Side-chain swaps in a minibinder against a LuxR-related regulator

The target is a LuxR C-terminal-related transcriptional regulator from Solirubrobacterales, possibly a single domain of it.

Target sequence: MLPVRLAAARKAARLDRATPNHDELSERELTVLRHLRGGLSEREIAAELYLSFNTVHSHVKSIYRKLGVSSRAAAVERARDFT

Starting minibinder: GPEVQRLINETNNEIEKLREEAKKKLSEELFEKFFGELDEKFDEMLQKDYAYIMGLISEETQLRFVKNYFNEIMEKIEEVKKYL

All structures and binding outcomes here are computed predictions, and none was measured experimentally.

1. The binder gets isoleucine in place of Gln5 and leucine in place of Tyr50. Gln5, on helix 1, hydrogen-bonds to target Lys61. Tyr50, on helix 2, hydrogen-bonds to target Glu42 and lies against His57, Val60, Lys61, Tyr64 and Ser70. Predicted binding is greatly reduced, so the starting sequence remains the working design. The variant has no reliable placement on the target. Leucine lacks tyrosine's ring and hydroxyl, a plausible cause, though either swap could contribute.

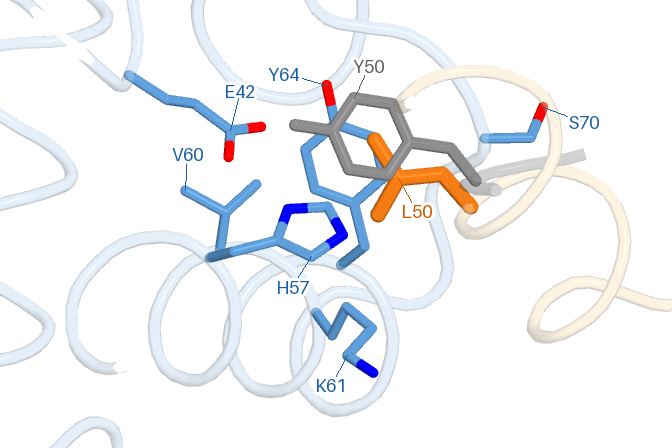
Leucine (orange) in place of binder Tyr50 (gray), with target Glu42, His57, Val60, Lys61, Tyr64 and Ser70 in blue. Dashes in these pictures mark polar contacts in a single prediction; a bond that most other predictions lack is treated as absent in the text.

2. This step puts leucine in place of Lys41, which has no consistent target contact, and isoleucine in place of Tyr50, the partner of target Glu42. The pair comes out far behind in the prediction, and its binding geometry is uncertain. Since Lys41 does little at the interface, losing the tyrosine is the likelier cause.

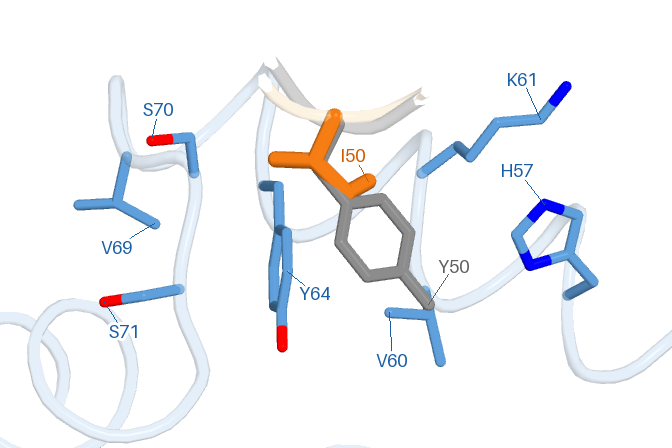
Isoleucine in place of binder Tyr50, overlaid on the earlier pose, with target His57, Val60, Lys61 and Tyr64.

3. Arginine goes in place of Gln47, and alanine in place of Asp49. Gln47 only grazes target Ser70 and Ser71, whereas Asp49 hydrogen-bonds to target His57 and forms a salt bridge with Lys61. The modelled interaction gets much weaker. No dependable complex emerges, but alanine can make neither of aspartate's polar bonds, which may account for the drop.

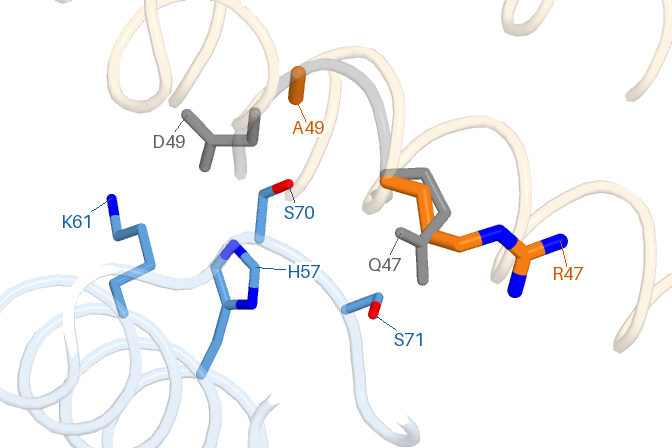
Arginine in place of binder Gln47 and alanine in place of Asp49, overlaid on the earlier pose, with target His57, Lys61, Ser70 and Ser71.

4. The swaps are methionine in place of Asn9, which brushes target Asn54, and glutamate in place of Tyr50, which covers the patch around target Val60. Predicted binding falls sharply, leaving the new contacts unknown. Glutamate would bring a negative charge near target Glu42 while giving up aromatic packing, probably a poor exchange.

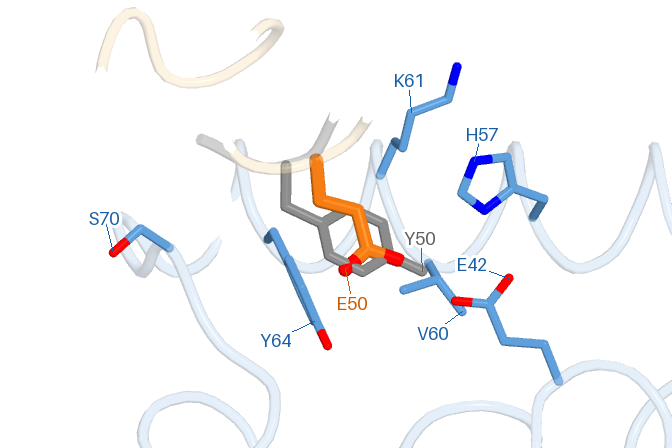
Glutamate in place of binder Tyr50, with target Glu42, His57, Val60 and Tyr64.

5. Helix 2 takes isoleucine in place of Phe42 and histidine in place of Leu46. Both original residues rest against target Phe53, and Leu46 also meets target His57. This variant finishes far behind in the prediction and cannot be placed with confidence. A smaller side chain at 42 and a more polar one at 46 may break up the hydrophobic cover over target Phe53.

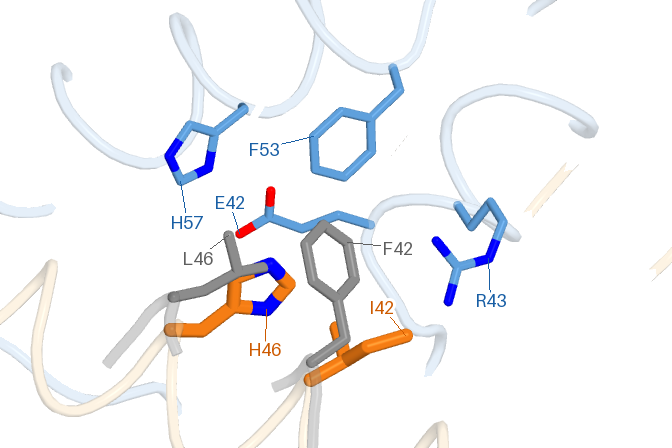
Histidine in place of binder Leu46 and isoleucine in place of Phe42, overlaid on the earlier pose, with target Phe53 and His57.

6. Next come serine in place of Leu46, the neighbour of target Phe53 and His57, and histidine in place of Ala51, which just reaches target Ser70. The modelled interaction is far weaker, with no trustworthy arrangement to inspect. Serine is probably too small and polar to fill leucine's space, although the added bulk at 51 could also matter.

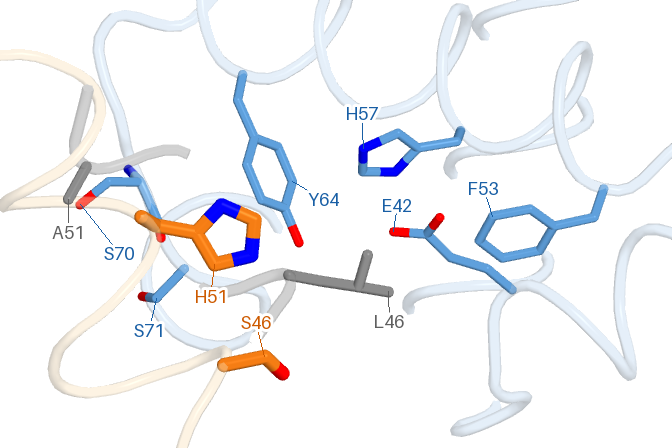
Serine in place of binder Leu46 and histidine in place of Ala51, overlaid on the earlier pose, with target Phe53, His57 and Ser70.

7. Aspartate in place of Gln5 is paired with isoleucine in place of Tyr50. The old residues hydrogen-bond to target Lys61 and Glu42, respectively. Predicted binding is heavily reduced. Asp5 hardly reaches target Lys61, and Ile50 keeps target Tyr64 and Ser70 but loses Glu42, His57, Val60 and Lys61. Binder Met54 picks up a contact with target Tyr64. Isoleucine seems too short to span the surface that tyrosine covers.

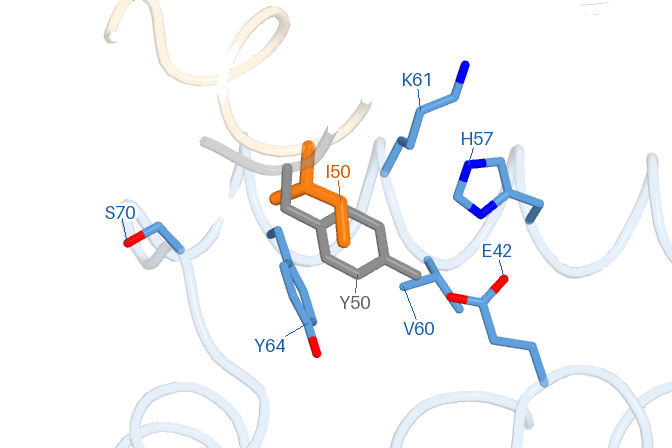
Isoleucine in place of binder Tyr50, with target Glu42, His57, Tyr64 and Ser70.

8. This step uses methionine in place of Asn9, which lightly touches target Asn54, and aspartate in place of Ile53, which leans on target Lys61. The modelled interaction gets stronger, and both swaps enter the working design. Met9 packs against target Phe53 and Asn54, while binder Asp53 forms a salt bridge with target Arg65. Extra nonpolar contact and an acid facing a basic patch could each help, so the credit cannot be split. Met9 also appears in step 4, which points to Glu50 as the trouble there.

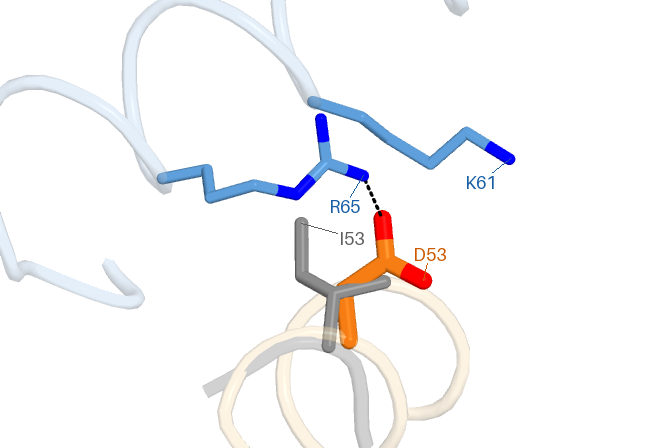
Aspartate in place of binder Ile53, with target Lys61 and Arg65.

9. The binder receives lysine in place of Glu16, which forms a salt bridge with target Arg43, and methionine in place of Leu46, which sits against target Phe53 and His57. In the prediction it lands far behind the working design, without a well-defined complex. Lysine would turn an attraction into repulsion, and flexible methionine may fit less snugly than leucine.

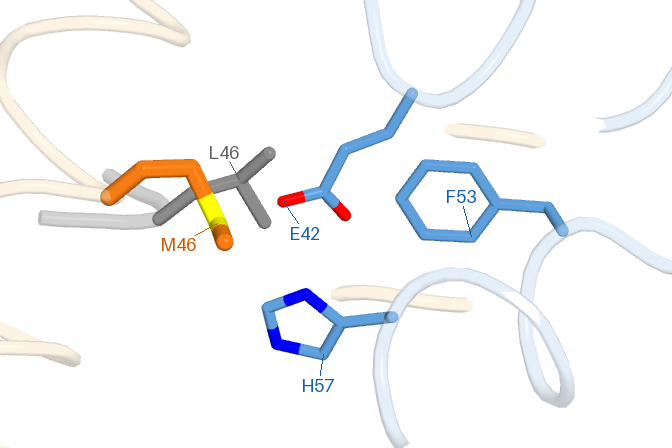
Methionine in place of binder Leu46, overlaid on the earlier pose, with target Glu42, Phe53 and His57.

10. Valine in place of Glu16 and asparagine in place of Leu46 alter the same contacts, with target Arg43 and with Phe53 and His57. Predicted binding drops steeply, and the binder's position is unresolved. The likely costs are a missing salt bridge and a polar amide where the target's rings had a hydrophobic partner.

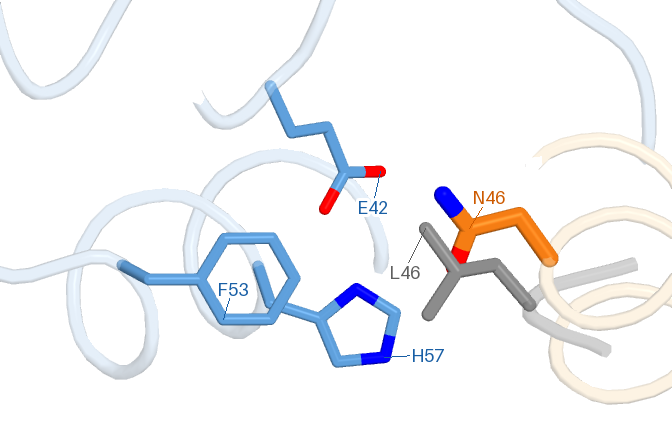
Asparagine in place of binder Leu46, overlaid on the earlier pose, with target Glu42, Phe53 and His57.

11. Here the swaps are tryptophan in place of Ile8 and glutamate in place of Phe42. Both old side chains contact target Phe53, and Phe42 now touches target Arg43 too. The modelled interaction weakens greatly, and no reliable contacts can be read. Glutamate might in principle pair with Arg43, but a charge beside target Phe53 is probably costly, and tryptophan may crowd the same spot.

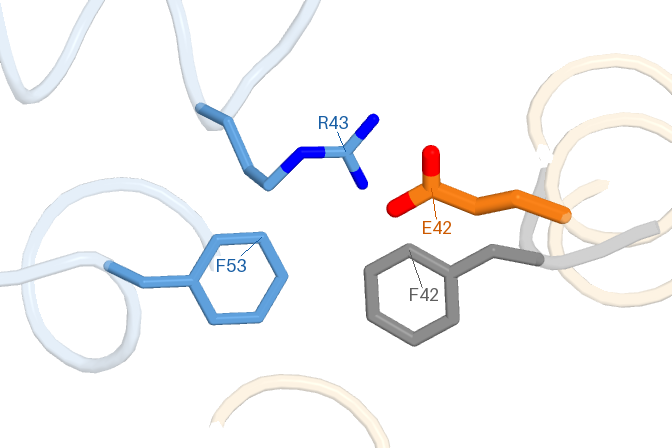
Glutamate in place of binder Phe42, overlaid on the earlier pose, with target Arg43 and Phe53.

12. Tyrosine goes in place of Met9, which lies on target Phe53 and Asn54, and tryptophan in place of Tyr50, which bonds to target Glu42 and packs around Val60. The result is far behind in the prediction, with an uncertain binding mode. Tryptophan is aromatic but larger and has no hydroxyl, so it may not fit this site. The rigid ring at 9 could also be responsible.

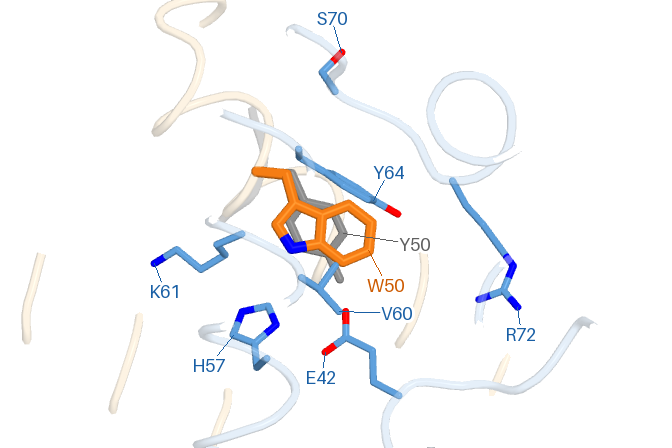
Tryptophan in place of binder Tyr50, with target Glu42, Val60, Tyr64 and Arg72.

13. This step brings tyrosine in place of Asn12, which rests against target Arg43 and Phe53, and aspartate in place of Ala51, which now has no stable contact. Predicted binding is improved, and both swaps are carried forward. Tyr12 keeps the same partners, perhaps offering them a broader surface, while Asp51 only skims target Ser70. Elsewhere, binder Gln47 gains a hydrogen bond to the backbone of target Ser70, and Asp53 gains a salt bridge with target Lys61. The benefit may come from either swap or from these adjustments.

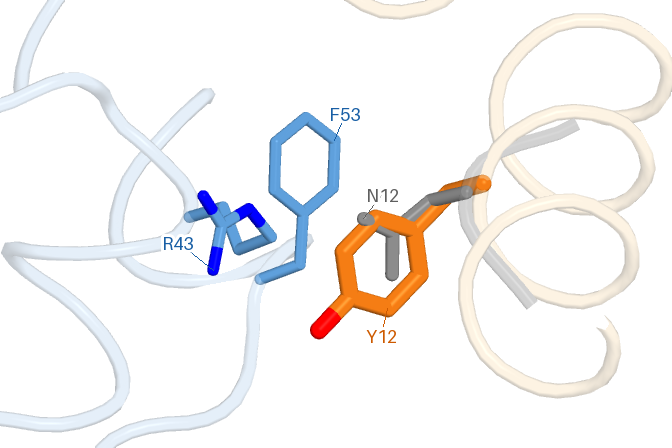
Tyrosine in place of binder Asn12, with target Arg43 and Phe53.

14. Asparagine in place of Asp49 accompanies phenylalanine in place of Tyr50. Asp49 bonds to target His57 and Lys61, and Tyr50 to target Glu42. The modelled interaction becomes much weaker, and no convincing complex is found. Both swaps roughly preserve shape, which suggests that the charge at 49, the hydroxyl at 50, or both are important.

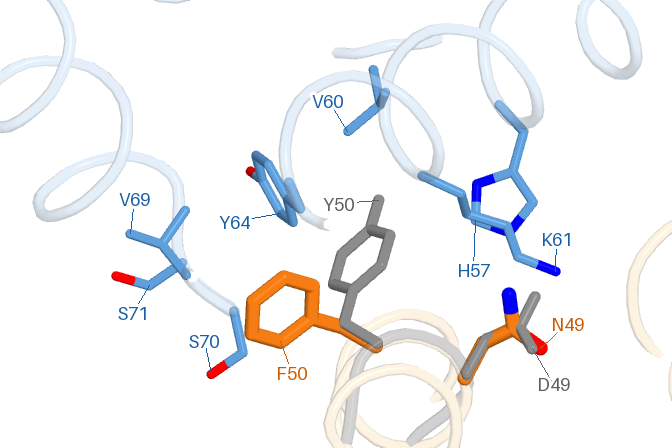
Phenylalanine in place of binder Tyr50 and asparagine in place of Asp49, overlaid on the earlier pose, with target His57, Val60, Lys61 and Tyr64.

15. The binder takes tryptophan in place of Tyr12, which contacts target Arg43 and Phe53, and alanine in place of Leu46, which contacts target Phe53 and His57. Predicted binding is reduced by a wide margin. Trp12 retains its partners, but Ala46 loses Phe53 and scarcely reaches His57. Lost packing at 46 therefore looks like the main cause.

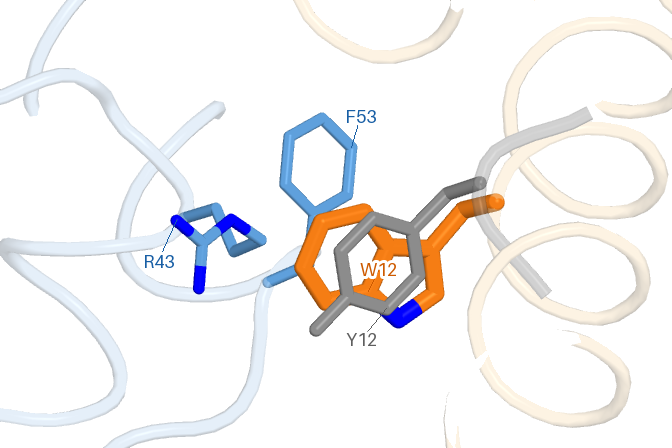
Tryptophan in place of binder Tyr12, with target Arg43 and Phe53.

16. The swaps are isoleucine in place of Arg19, which lies against target Arg43 despite their like charges, and glutamine in place of Met54, which covers the target loop at Gly68, Val69 and Ser70. The variant comes out behind in the prediction. Ile19 still touches Arg43, now without the repulsion. Gln54 hydrogen-bonds to the Val69 backbone and touches Ser70, but loses Gly68. Binder Ile8 regains target Phe53, while binder Asp39 comes close to target Glu44, another acid. Reduced loop packing and this new repulsion may outweigh the gains.

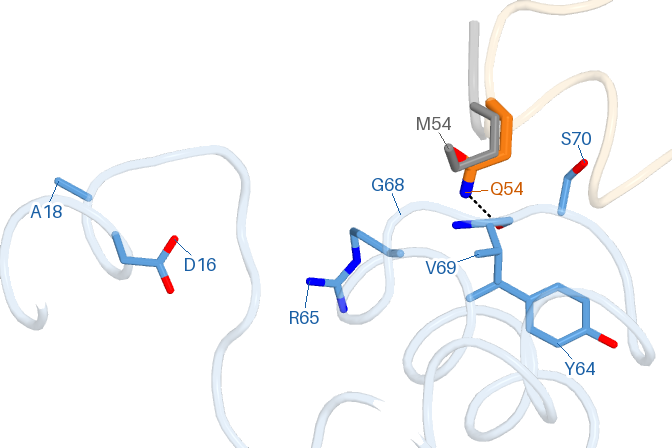
Glutamine in place of binder Met54, with target Tyr64, Gly68, Val69 and Ser70.

The best design overall is the one from step 13, which carries Met9, Tyr12, Asp51 and Asp53. It comes out far ahead of the starting design in the prediction, and its interface is confidently modelled.

Final sequence: GPEVQRLIMETYNEIEKLREEAKKKLSEELFEKFFGELDEKFDEMLQKDYDYDMGLISEETQLRFVKNYFNEIMEKIEEVKKYL

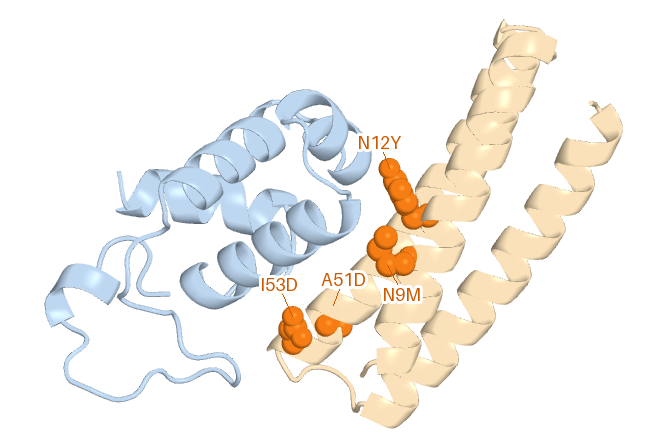
The final complex, with the target pale blue, the binder pale orange and the side chains that differ from the start as orange spheres.

Every step changes two residues, so preferences at single positions are inferences. Around target Phe53, the predictions favor hydrophobic and aromatic cover from binder Met9, Tyr12, Phe42 and Leu46. They favor acids opposite the target's basic residues, with binder Glu16 facing Arg43, and binder Asp49 and Asp53 facing Lys61. At position 50 they favor tyrosine, whose ring packs broadly while its hydroxyl reaches target Glu42. Along the target loop, binder Met54 supplies packing and Gln47 a backbone hydrogen bond.

The predictions argue most consistently against replacing binder Tyr50 or Leu46, since every variant that does so falls far behind, even with a similar side chain. They also disfavor designs that remove the acids at 16 or 49, or that put small, polar or charged residues at 42 or 46.